# Tuning a minibinder against a DUF2218 protein

The target is a DUF2218 domain-containing protein from Propioniciclava.

Target sequence: MVSFRSTAVVPTDRAARFGKQLSSHLGRRHGGTWSEEDQRGSVTFEVASATLEASPEALTLTVLTDDPDAVPRFENVVGRHLVRFGRDANFVVTWRRSDGSPGTEQRFDDSEDEHPARPAREGDPAQEEQR

Starting binder sequence: SRRRRRRRRRAEEEEEDFDAEIFLDELEARDPALAAELYRRFRRENPGPFRNSREFLRAFVRFIRAELARRRAAA

The two are predicted to dock like this:
């Protein structure tokens, strides 16, 4: 079995607060844990897992999956929702993958439409511009 | 007390919106082909207009949950 890993280190002095909040929301459907003793959370998705480790200086996020194509997608699941929870903190989540390929990046963008603006809107962007 | 009940209701709605956004992102992350299929079907059956992206999200997630439940019951 081959596992693909990606890691992001997010500087913050509120790492435990955000780590606990993010663990709770990400794990709601399948179970998530947060350990006050270890300052660490764990979330199991169907095809991937994530860990969240808090220190006084940073929240460290890790994604593991057996499917290399899922890595960027789960980077987005974890990073985008951290950014939303901490929008006043102006987080930028930058991922580093163990295989050396470029990781994704998430940051808050007030103008971004998170879901419906994806591909279907775009069947027609040029047509709307011509109107 | 009506004001207190309204505030509690609003807080619950915000939590549901966060969870709905996570639900959709997770589905797309684990099964992008299914997410795309359900999106195309949802858009055909519900052409809109929607007032905003939040109204769209709530309707789409409700549609997905119903469809996944149907598939689970049929399996």
């Amino acid at each position: 079995m081959v596992s693909f890993r990606s890691t992001a280190v997010v500087p913050t002095d509120r790492a435990a607060r955000f780590g606990k909040q993010l663990s709770s929301h990400l794990g709601r459907r399948h179970g998530g844990t947060w350990s006050e003793e270890d300052q660490r959370g764990s979330v199991t998705f169907e095809v991937a897992s994530a860990t969240l480790e808090a220190s006084p200086e940073a929240l460290t996020l890790t994604v593991l999956t057996d499917d290399p194509d899922a890595v960027p997608r789960f980077e987005n699941v974890v990073g985008r929702h951290l950014v939303r929870f901490g929008r006043d903190a102006n987080f930028v989540v930058t991922w580093r993958r163990s295989d050396g390929s470029p990781g994704t990046e998430q940051r808050f963008d007030d103008s971004e439409d998170e879901h419906p603006a994806r591909p279907a809107r775009e069947g027609d962007p040029a047509q709307e511009e011509q109107r | 007390s009506r004001r207190r009940r309204r505030r509690r209701r609003r807080a619950e709605e915000e939590e549901e919106d966060f969870d709905a956004e996570i639900f959709l992102d997770e589905l797309e992350a684990r099964d992008p082909a299914l997410a795309a299929e359900l999106y195309r079907r949802f858009r055909r059956e519900n052409p809109g207009p929607f007032r905003n992206s939040r109204e769209f999200l709530r309707a789409f997630v409700r549609f997905i949950r119903a469809e996944l439940a149907r598939r689970r019951a049929a399996a």

All structures and binding outcomes here are computed predictions, not measurements.

## Step 1

Problem: What do F18L and D25N do in the binder's first helix?

Solution: Predicted affinity decreases sharply, and the starting design remains the parent sequence. Binder F18 rests against target R84 and F85, while binder D25 forms a salt bridge with target R80 and a hydrogen bond with target H81. The variant cannot be placed reliably, and neither change can be blamed alone.

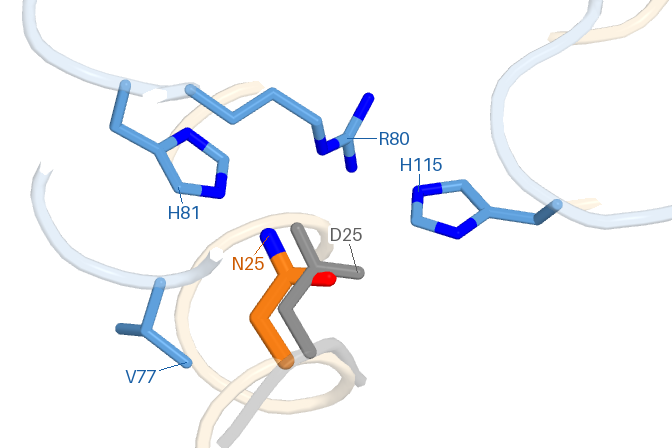
D25N overlaid on the parent pose, with the old side chain gray, the new one orange, and target V77, R80 and H81 blue. Here and below, any dashes link polar atoms that lie close in one sampled model; the text goes by what most predictions agree on, which may be fewer bonds.

## Step 2

Problem: How does S53R, in the binder's third helix, fare?

Solution: It comes out ahead in the prediction and becomes the parent sequence. Serine has no consistent partner, whereas the longer arginine grazes target R121 and E122. The gain may be indirect: the binder shifts, bringing its F18 against target H25, although its E21 loses a salt bridge to target R84.

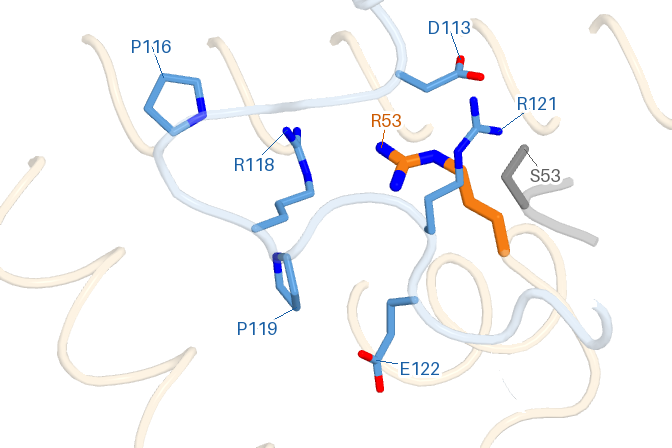
S53R near target D113, R121 and E122.

## Step 3

Problem: What follows from F56I in the binder's third helix?

Solution: Predicted affinity is about the same, so the parent sequence stays. Phenylalanine lies against target E122, while isoleucine only brushes target D124, suggesting that the ring's contact matters little.

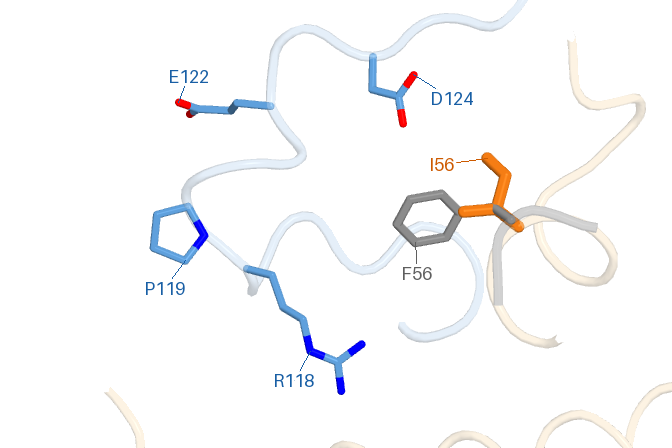
F56I near target E122 and D124.

## Step 4

Problem: What happens when the binder combines D19Y, F50W, R51Y and R72H?

Solution: The variant is expected to be a weaker binder and is dropped. In the first helix, Y19 still touches target H25 and R28 but loses aspartate's hydrogen bond and salt bridge to them, a plausible cost. The binder's loop residue Y51 skims target P116, while its W50 and H72 find no lasting partner.

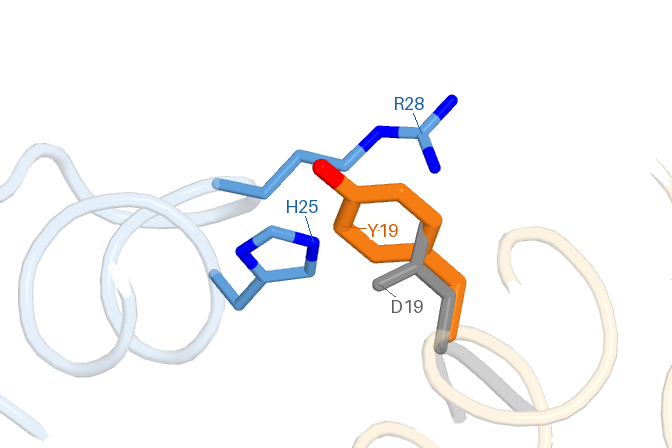
D19Y near target H25 and R28, with the old binder overlaid on the new pose.

## Step 5

Problem: How does A29V, late in the binder's first helix, compare?

Solution: It falls far behind in the prediction and is discarded. Alanine nestles against target R73 and F74, with a backbone hydrogen bond to R73. The variant has no dependable placement, perhaps because branched valine needs too much room.

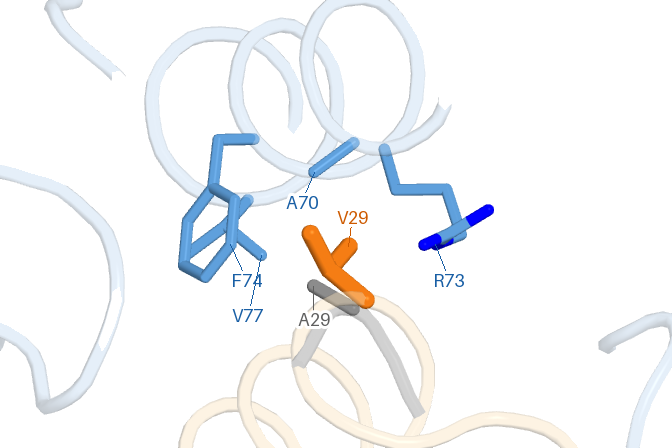
A29V overlaid on the parent pose, near target R73, F74 and V77.

## Step 6

Problem: What does D25V do in the binder's first helix?

Solution: Predicted affinity decreases greatly, and the parent sequence stands. Valine can reproduce neither the salt bridge to target R80 nor the hydrogen bond to target H81. The modelled arrangement becomes uncertain, suggesting that these bonds anchor the helix.

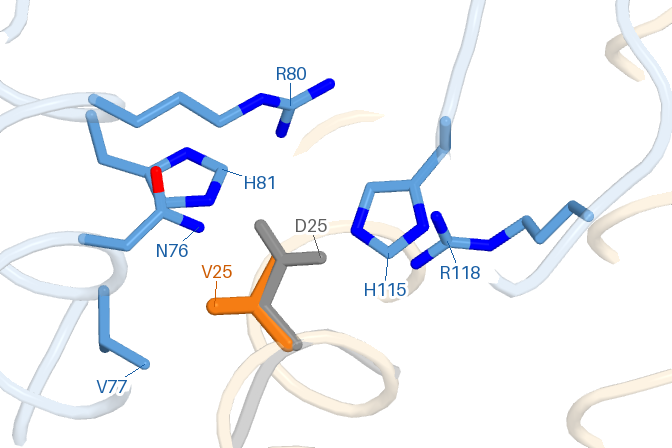
D25V overlaid on the parent pose, near target R80 and H81.

## Step 7

Problem: How do E26M and P32A, in the binder's first and second helices, fare?

Solution: A much weaker binder is expected, so neither is kept. Glutamate touches target F45, and methionine adds target L26 and V77, while alanine loses most of proline's contact with target R73. Losing that contact or proline's rigidity may hurt, but the two changes cannot be separated.

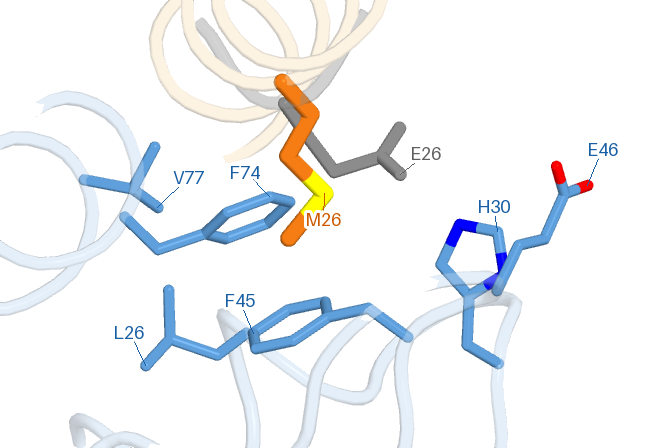
E26M near target L26, F45 and V77.

## Step 8

Problem: What follows from F23S and L68Y, in the binder's first and third helices?

Solution: The pair comes out far behind in the prediction and is dropped. Serine keeps phenylalanine's contact with target R29 and adds a hydrogen bond, while binder position 68 has no stable partner either way. These contacts do not explain the loss, though the missing aromatic surface may matter.

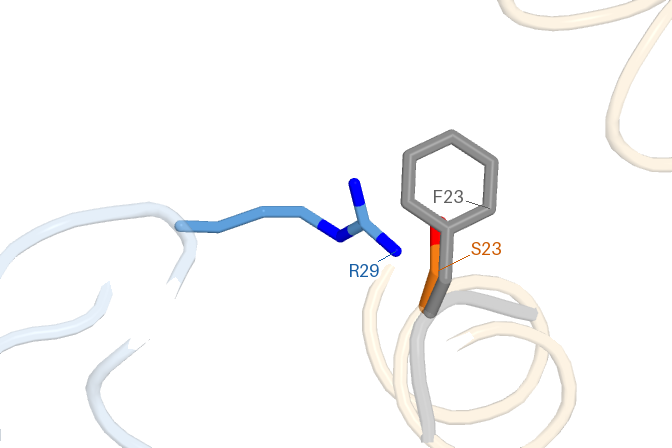
F23S beside target R29.

## Step 9

Problem: What do F18V and R65P do in the binder's first and third helices?

Solution: Predicted affinity hardly moves, and the parent sequence is retained. Phenylalanine touches target H25, H81, R84 and F85, but valine, in a shifted pose, reaches only F85. Proline removes a positive charge near target R29, so reduced repulsion may offset the lost packing.

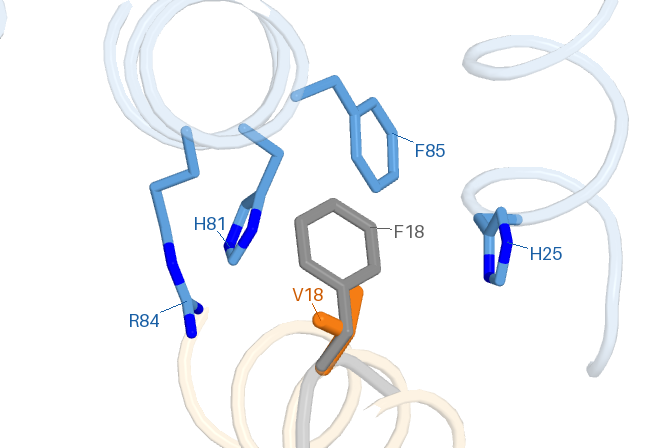
F18V near target H25, H81, R84 and F85.

## Step 10

Problem: How do R30Y and F56M, in the binder's first and third helices, compare?

Solution: Predicted affinity decreases, and both are set aside. As the pose shifts, tyrosine lies against target E46 and V47 without arginine's salt bridge to E46, and methionine loses phenylalanine's contact with target E122. Either change could be responsible.

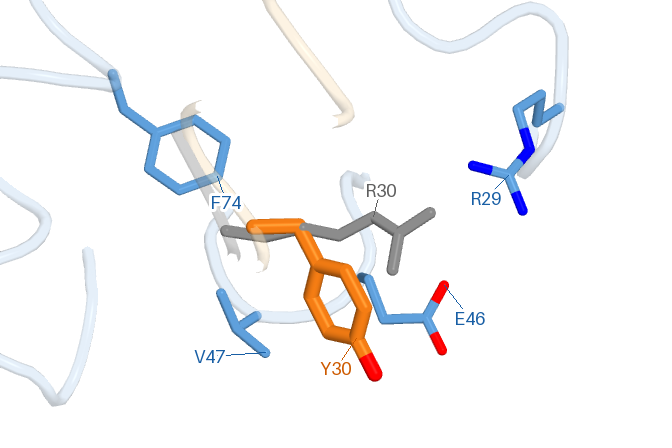
R30Y near target E46 and V47.

## Step 11

Problem: What happens with E28Y and R30Q in the binder's first helix?

Solution: Predicted affinity increases, making this the parent sequence. Tyrosine leans on target R73, which glutamate only grazes, and aromatic rings often pair well with arginine. Glutamine touches target E46 and V47, so the former salt bridge to E46 appears dispensable.

The binder also moves. Its E26 gains a hydrogen bond to the backbone of target G27, and its Y39 and F56 meet target A117 and P119. Its D19 loses the bond to target H25, and its F23 and R65 leave target R29. Neither change earns sole credit.

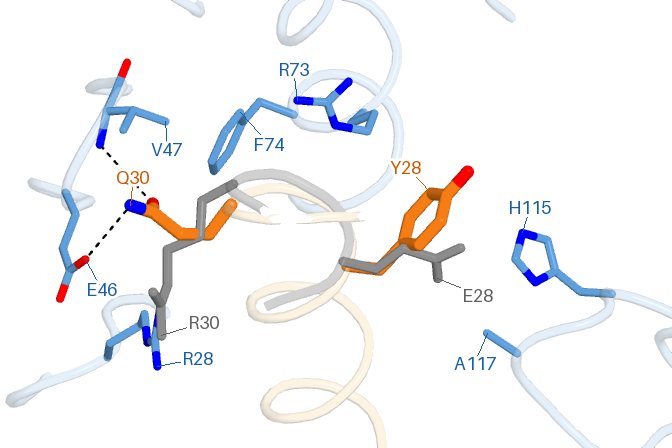
R30Q and E28Y near target E46, V47 and R73.

## Step 12

Problem: How does D25G, in the binder's first helix, fare?

Solution: The variant is expected to bind far more weakly and is discarded. Glycine has no side chain to bond with target R80 and H81, and it may also loosen the helix. As with valine, no convincing arrangement emerges.

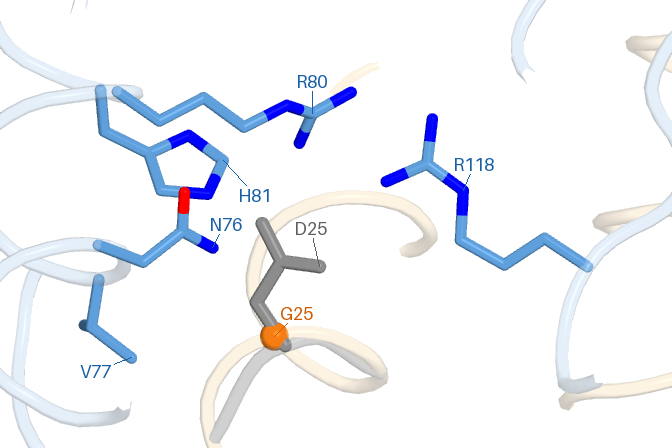
D25G overlaid on the parent pose, near target R80 and H81.

## Step 13

Problem: What does Q30M do near the end of the binder's first helix?

Solution: The prediction is roughly level, leaving the parent sequence in place. In a shifted pose, methionine keeps the contact with target E46 and trades target V47 for F74, apparently an even exchange.

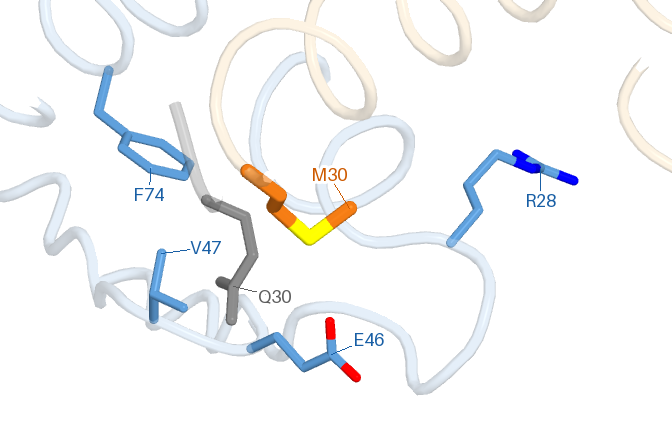
Q30M near target E46, V47 and F74.

## Step 14

Problem: What follows from D25N and F56E, in the binder's first and third helices?

Solution: They come out behind in the prediction and are not kept. The binder docks differently: asparagine leaves target R80 and H81 to hydrogen-bond with target R73 and touch V77, while binder position 56 moves from target P119 to A117. Every replacement of binder D25 removes a negative charge, a likely cause, though F56E may contribute.

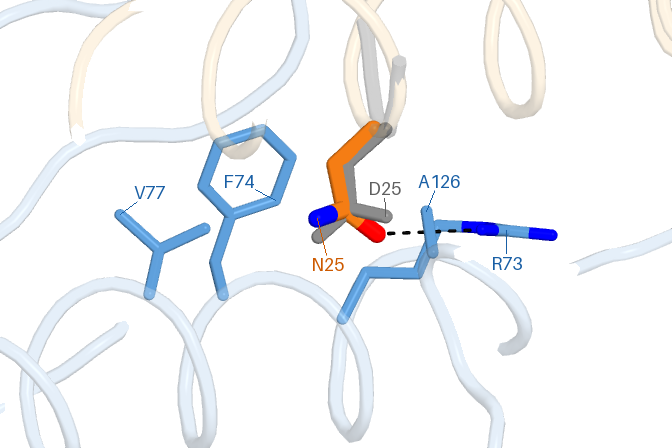
D25N near target R73 and V77, with the old binder overlaid on the new pose.

## Step 15

Problem: How do F18M, E21M, I22L and E26L, along the binder's first helix, compare?

Solution: A stronger binder is expected, and all four enter the parent sequence. In a shifted pose, binder M18 adds target H25 and H81 to the contacts with R84 and F85. Binder M21 gives up a salt bridge to target R80 and rests against target H81 and R84. Binder L22 keeps isoleucine's partners, target H25, L26 and H81. Binder L26 loses the bond to target G27 but reaches target R29 and V77 as well as F45.

A more hydrophobic helix face probably suits these rings and nonpolar side chains, although no single change is isolated.

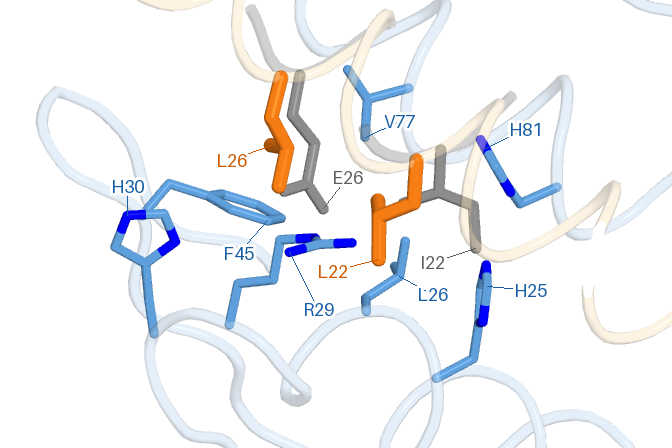
E26L and I22L near target H25, L26, F45, V77 and H81.

## Step 16

Problem: What do Q30M and F56Q do in the binder's first and third helices?

Solution: Predicted affinity decreases, so the parent sequence stays. Methionine still touches target E46 but loses glutamine's hydrogen bond to its backbone and the contact with target F74. Binder position 56 makes only glancing contacts either way, and binder F23 and L26 shift off target R29. Q30M is neutral in step 13, so F56Q or the altered surroundings may explain the difference.

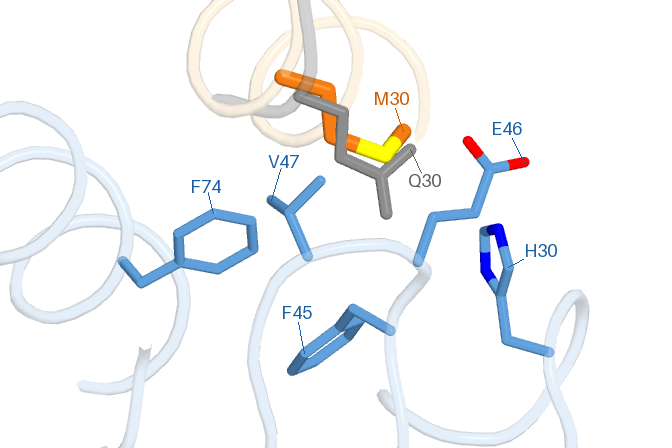
Q30M near target F45, E46 and F74.

## Step 17

Problem: How do D17T and A35Y, in the binder's first and second helices, fare?

Solution: The pair comes out ahead in the prediction and is kept. Threonine, like aspartate, only brushes target R84, whereas tyrosine settles against target P125, which alanine scarcely reaches. This ring-to-ring contact is a plausible but untested source of the gain. The pose also shifts, parting binder L26 from target R29.

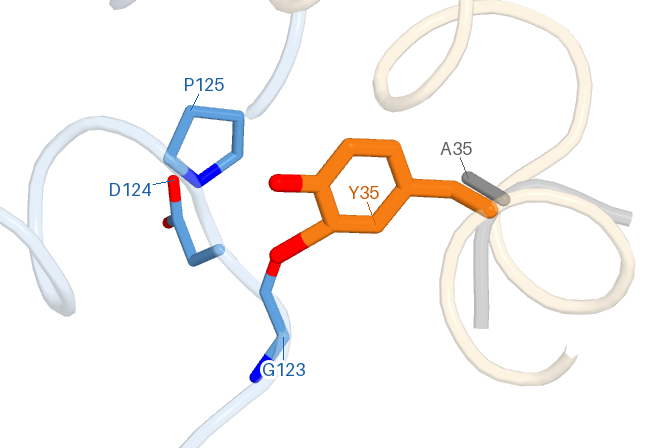
A35Y near target G123, D124 and P125.

## What this target wants

The best design carries D17T, F18M, E21M, I22L, E26L, E28Y, R30Q, A35Y and S53R. It is expected to be a much stronger binder than the starting design, and its interface is modelled with confidence.

Final binder sequence: SRRRRRRRRRAEEEEETMDAMLFLDLLYAQDPALYAELYRRFRRENPGPFRNRREFLRAFVRFIRAELARRRAAA

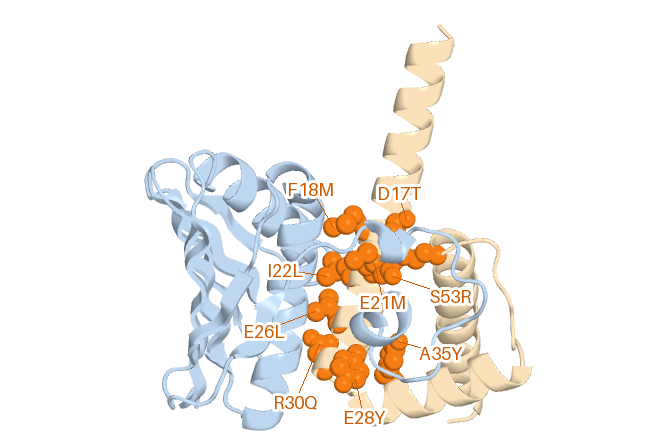
The final complex, with the target pale blue, the binder pale orange and side chains that differ from the start as orange spheres.

The predictions favor an interface carried by the binder's first helix, with negatively charged D25 facing target R80 and H81, and small A29 against target R73 and F74. As a group, hydrophobic side chains at binder positions 18, 21, 22 and 26 suit the surface formed by target H25, L26, F45, V77, H81 and F85.

Around this core, the favored design sets acidic E14 against target R84 and R87, and acidic D19 against target R28 and R29. Its aromatic F23, Y28 and Y35 meet target R29, R73 and P125, respectively, and its R53 forms a salt bridge with target E112. Glutamine at binder position 30 supplies a hydrogen bond to the backbone of target E46.

The predictions argue most clearly against replacing binder D25 or enlarging A29 to valine. Replacing binder D19, F23 or P32 also looks risky, though those changes appear only in combination with others.